Biochemist: The target is an aspartate transaminase from Alphaproteobacteria, possibly just one domain: MISQTTSNPCSISQWAAVEALNGPQDFLPARRAVYQQRRDMVVAGLNAAEGITCPTPEGAFYVYPSCAGVIGKTSPSGKVIESDKDFAAELLEQEKVAIVFGEAFGLSPAFRVSYATSTEALQEALTRIQRFCANLT

The starting design is a 68-residue minibinder: GNDEVIFISPFGGENRVPLEDFKNEEKVKKLYKIFKKYMKENEPDLKDDELIEKIFEDIVEKVRKILQ

How does it sit?

Structural biologist: Binder I6 and I8 pair their backbones with the target's K96–A98 stretch, their side chains meeting target A125 and nearby residues. The binder's third helix lies across target L92, E93 and F101, while binder E43 forms a salt bridge with target R112. All structures and binding effects here are computed, and none is experimentally tested.

Biochemist: The first step is N2D. Does it gain or lose affinity?

Structural biologist: Neither, by prediction. Binder N2 touches target K96 and hydrogen-bonds to R128, whereas aspartate only grazes them despite its complementary charge. That hydrogen bond seems dispensable, and N2 stays.

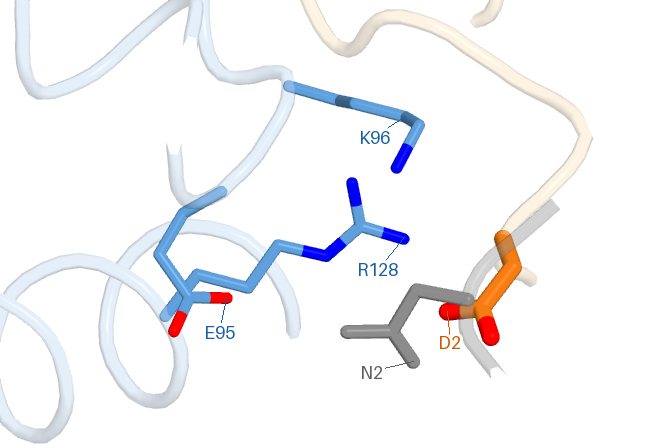
N2D near target K96 and R128, with the old side chain gray, the new one orange and target residues blue. In every panel, a dashed line is a polar contact in that particular model; a bond that most other predictions lack is treated as absent in the text.

Biochemist: Does I6E disrupt association?

Structural biologist: Yes, predicted association weakens. Binder I6 rests against target A121, E124, A125 and R128, but with glutamate the complex has no reliable placement. A negative charge probably suits neither the alanines nor neighboring E124. We keep isoleucine.

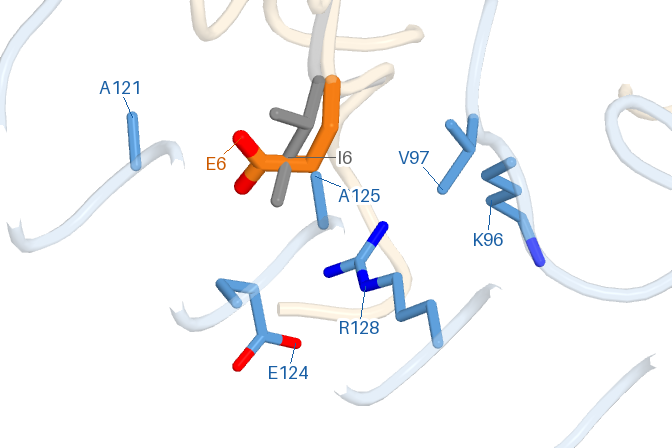
I6E beside target A121, E124, A125 and R128.

Biochemist: Does L19I help or harm binding?

Structural biologist: Neither, really, in the model. Both isomers lean on target K96, so branching seems unimportant here. The parent sequence, our best so far, is unchanged.

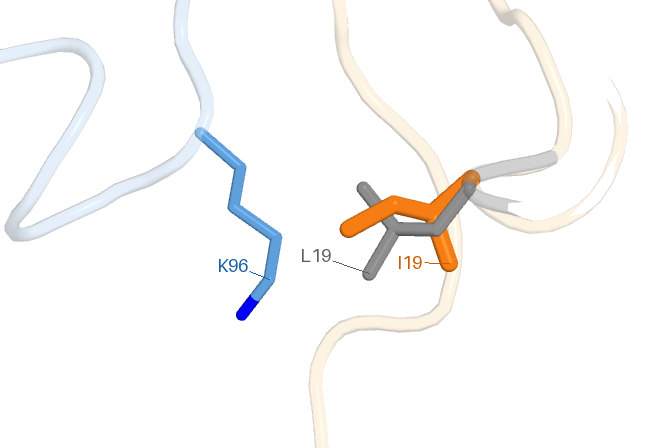
L19I next to target K96.

Biochemist: What happens to affinity with V5S and I6P together?

Structural biologist: Predicted affinity falls sharply, and both are dropped. Binder V5 normally touches target K96, and I6 pairs with K96 and A98; the variant has no dependable pose. Proline lacks the backbone NH used in strand pairing, a plausible cause, though serine may contribute.

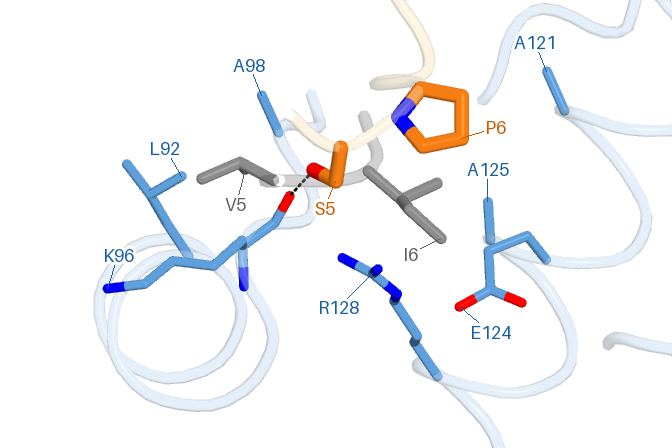
I6P, from the step with V5S, near target K96, A98 and A125.

Biochemist: Is association disrupted by V63T?

Structural biologist: No, it is predicted to be unaffected. The more polar threonine largely gives up valine's contact with target L92. The binder shifts and its I59 reaches target A98, perhaps compensating. Valine remains.

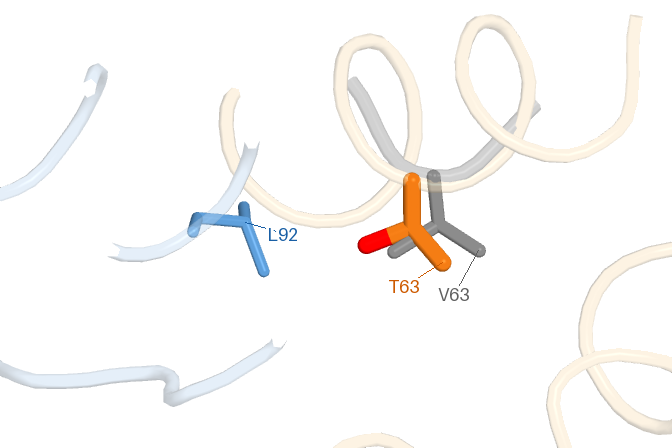
V63T beside target L92.

Biochemist: Tell me plainly, does S9K help or harm?

Structural biologist: Neither, as modeled. Binder S9 touches target I99 and hydrogen-bonds to the V100 backbone; lysine merely brushes target V113 and S114. Serine's bond appears nonessential, but the edit isn't kept.

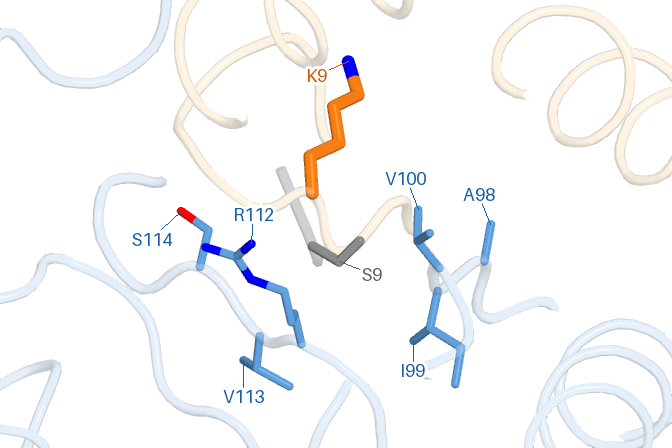
S9K among target I99, V100, V113 and S114.

Biochemist: Do N42F and K62Q together gain or lose affinity?

Structural biologist: They gain predicted affinity, and both enter the parent sequence. Binder N42 hardly reaches target R112, whereas phenylalanine settles against target F61 and Y62, a natural aromatic match. Binder Q62 loses lysine's salt bridge to target E93, keeps L92 and adds A89. The pose also moves. The aromatic packing is an attractive explanation, but neither edit is isolated.

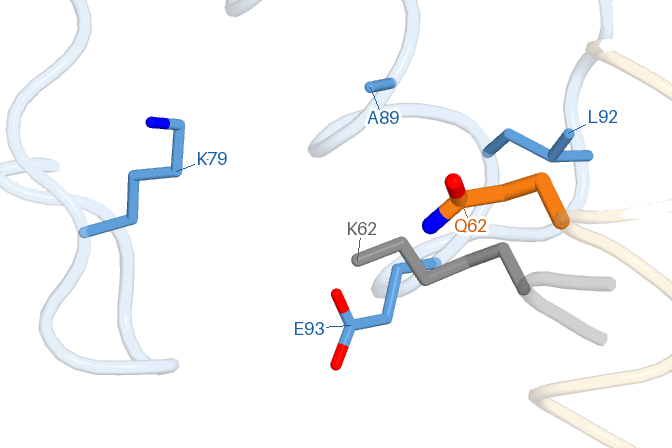
K62Q near target A89, L92 and E93.

Biochemist: Do S9N and Q62R disrupt association?

Structural biologist: No, the model has them promoting it, so both carry forward. Binder S9 by now only skims target R112 and S114, while asparagine lies against V100. Binder R62 retains target A89 and L92 and restores the E93 salt bridge, combining a long aliphatic stem with a charged tip. Either edit could be responsible.

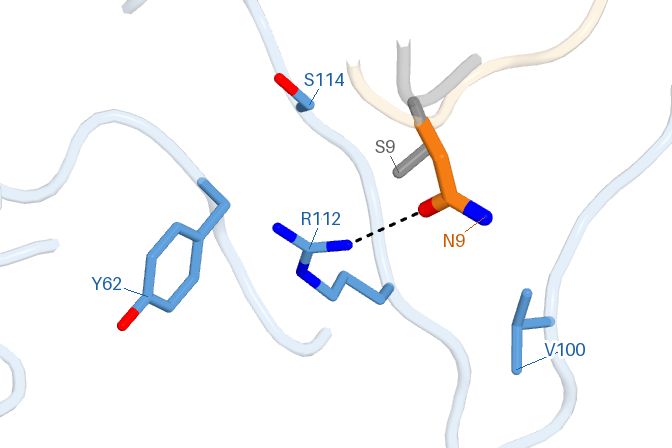
S9N near target V100, R112 and S114.

Biochemist: Is R62W a help or a harm?

Structural biologist: Neither, computationally, so arginine stays. Tryptophan surrenders the salt bridge but spreads over target K85, A88, A89, L92 and F101. Elsewhere, binder D58 gains a salt bridge to target K85, while binder I8 loses its backbone bond to target S114. The gains and losses may cancel.

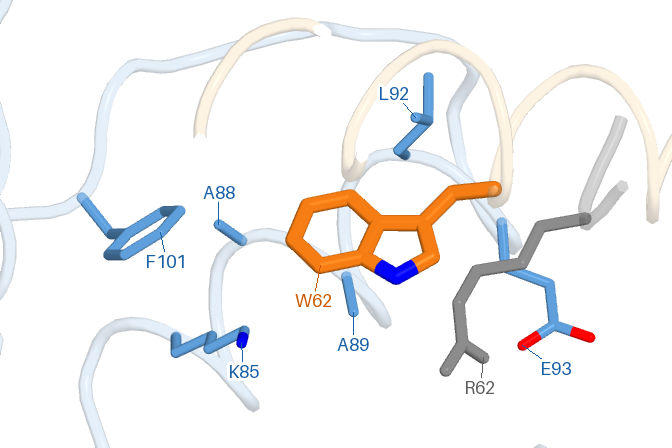
R62W among target K85, A88, A89, L92, E93 and F101.

Biochemist: How does affinity respond to F7V with I66V?

Structural biologist: It is predicted to drop steeply, and neither is kept. In the parent sequence, binder F7 covers target A98, and binder I66 meets target E93 and K96. The variant has no trustworthy pose. Both edits shrink hydrophobic side chains and may loosen packing, but I can't divide the blame.

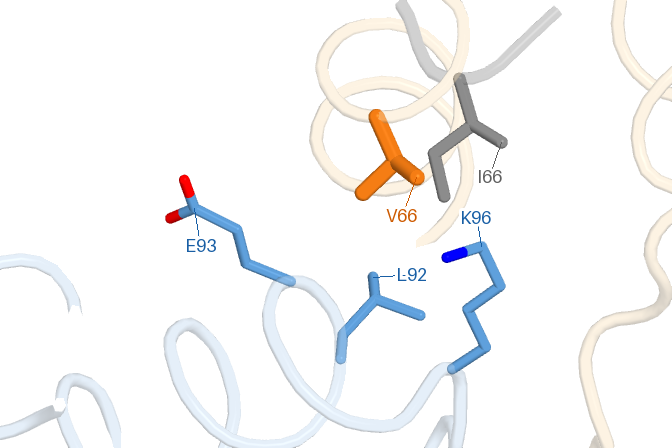
I66V beside target L92, E93 and K96.

Biochemist: Does E41M disturb association?

Structural biologist: No, modeled association is about the same. Binder E41 scarcely reaches target S13, Q14 and A17, and methionine finds no lasting contact. The position looks peripheral, and glutamate stays.

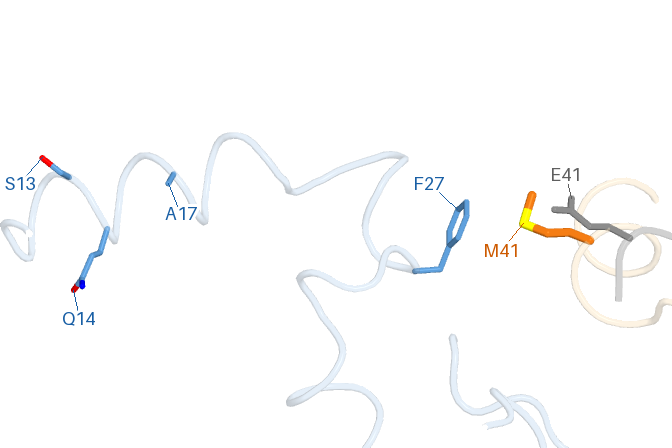
E41M with target S13, Q14 and A17.

Biochemist: Do L46F and R62A help or harm?

Structural biologist: They harm predicted binding and are discarded. At binder position 46, either residue just grazes target A104. Binder A62 keeps target L92 but loses A89 and E93, and the pose shifts. I suspect the shortened side chain, though L46F could contribute.

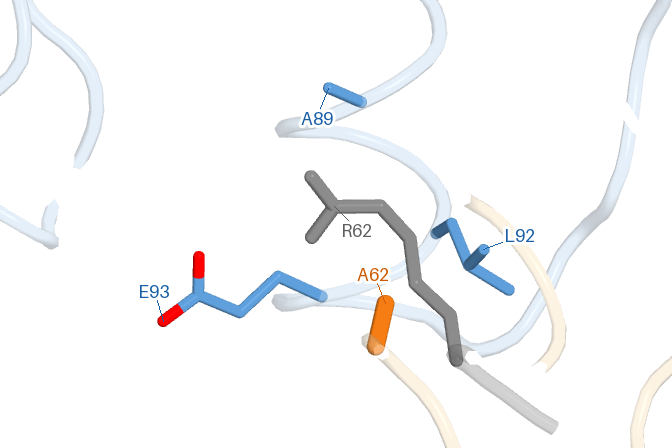
R62A near target A89, L92 and E93.

Biochemist: Does I8L lose or gain affinity?

Structural biologist: It gains, by prediction, and joins the parent sequence. Leucine preserves the backbone bonds to target A98 and S114 and the packing against V97, I99 and V113, while also reaching A125. Branching one carbon farther out probably fits this hydrophobic pocket better.

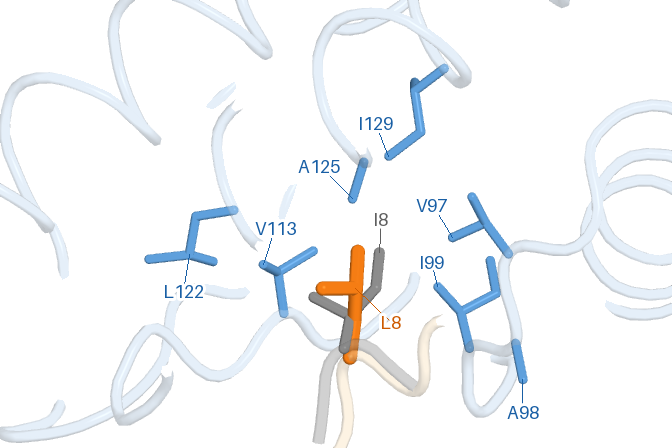
I8L among target V97, I99, V113 and A125.

Biochemist: Does E53K interfere with association?

Structural biologist: No, the prediction hardly moves. Neither residue holds a target contact, which may be why reversing the charge matters little. Binder F42 gains a backbone hydrogen bond to target R112, with no evident benefit. E53 stays.

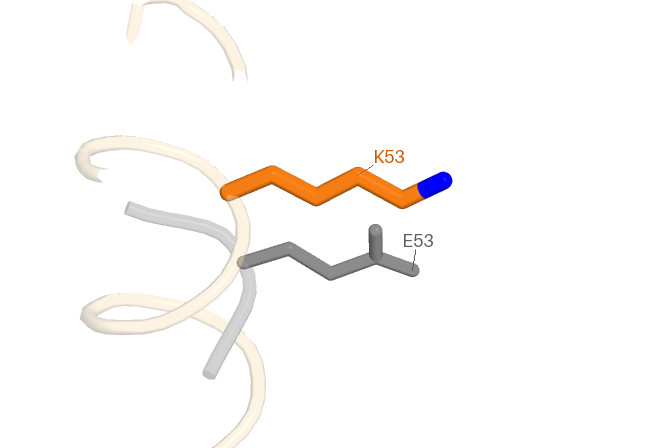
E53K, with no target residue close enough to draw.

Biochemist: Are I6W and I66V together helpful or harmful?

Structural biologist: Very harmful, in the model, so both are dropped. Binder I6 fits against target E124, A125 and R128, and binder I66 against target E93 and K96; the variant has no credible placement. Tryptophan may be too bulky, but I66V also appears in the poor F7V pairing and is never tried alone.

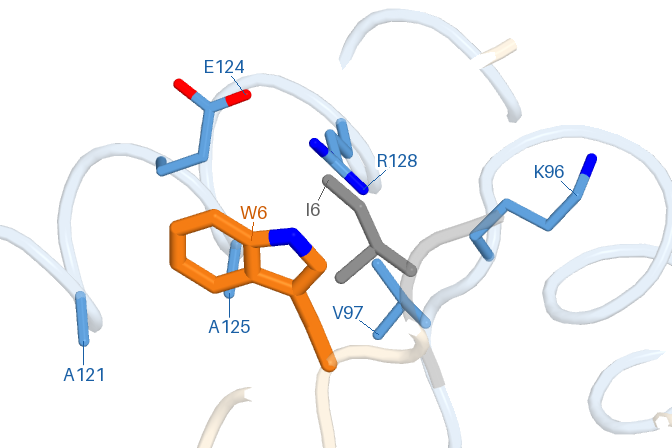
I6W beside target E124, A125 and R128.

Biochemist: Is affinity gained or lost with E41K?

Structural biologist: Neither, as predicted. Lysine touches target L21 where glutamate has no stable partner, yet like methionine it brings no clear advantage. The parent sequence stands.

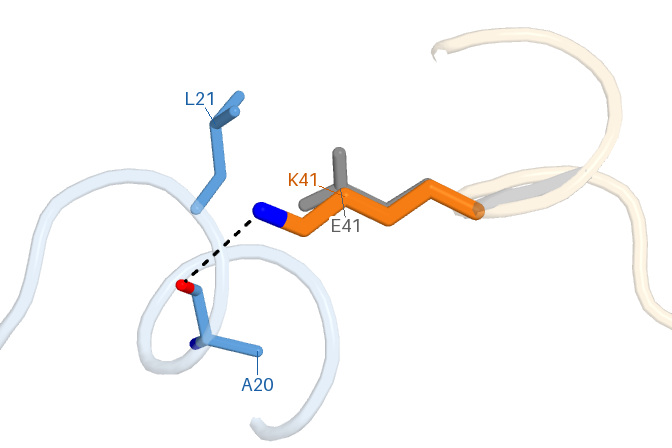
E41K near target A20 and L21, with the old binder superimposed on the new pose.

Biochemist: Which design is best overall?

Structural biologist: The one carrying I8L, S9N, N42F and K62R, the last by way of glutamine: GNDEVIFLNPFGGENRVPLEDFKNEEKVKKLYKIFKKYMKEFEPDLKDDELIEKIFEDIVERVRKILQ

Its modeled interface is confident, and its predicted binding is far better than the starting design's.

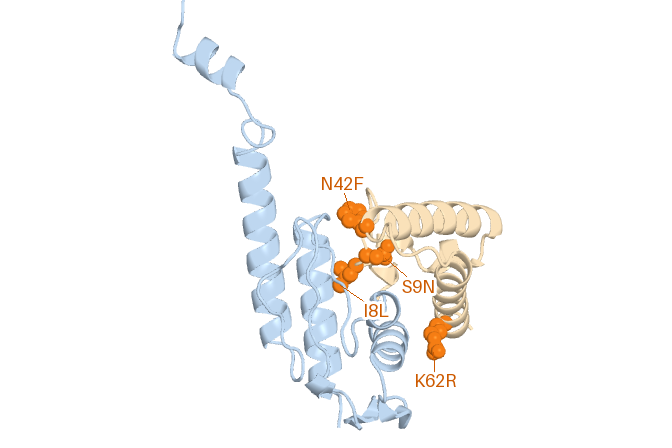
The final complex, with the target pale blue, the binder pale orange and side chains differing from the start as orange spheres.

Biochemist: So what does this target want from a binder?

Structural biologist: The predictions favor backbone pairing from binder positions 6 and 8 to target K96, A98 and S114, supported by aliphatic side chains: isoleucine at 6, and leucine at 8 against target V97, I99, V113 and A125.

They also favor an aromatic at binder 42 against target F61 and Y62, and asparagine at 9, though each arrives with another edit and N9 has no firm contact in the final model. Binder 62 seems to suit a large side chain covering target A89 and L92, either arginine, which also pairs with E93, or tryptophan. Binder I55 and I59 supply hydrophobic contacts to target F101 and L92, and binder E43 pairs with target R112, although none of these is varied.

The edits tried at binder 2, 19, 41, 53 and 63 make little predicted difference. The models argue against glutamate at binder 6 and, less certainly because those edits come in pairs, against proline or tryptophan there and against shrinking F7, R62 or I66.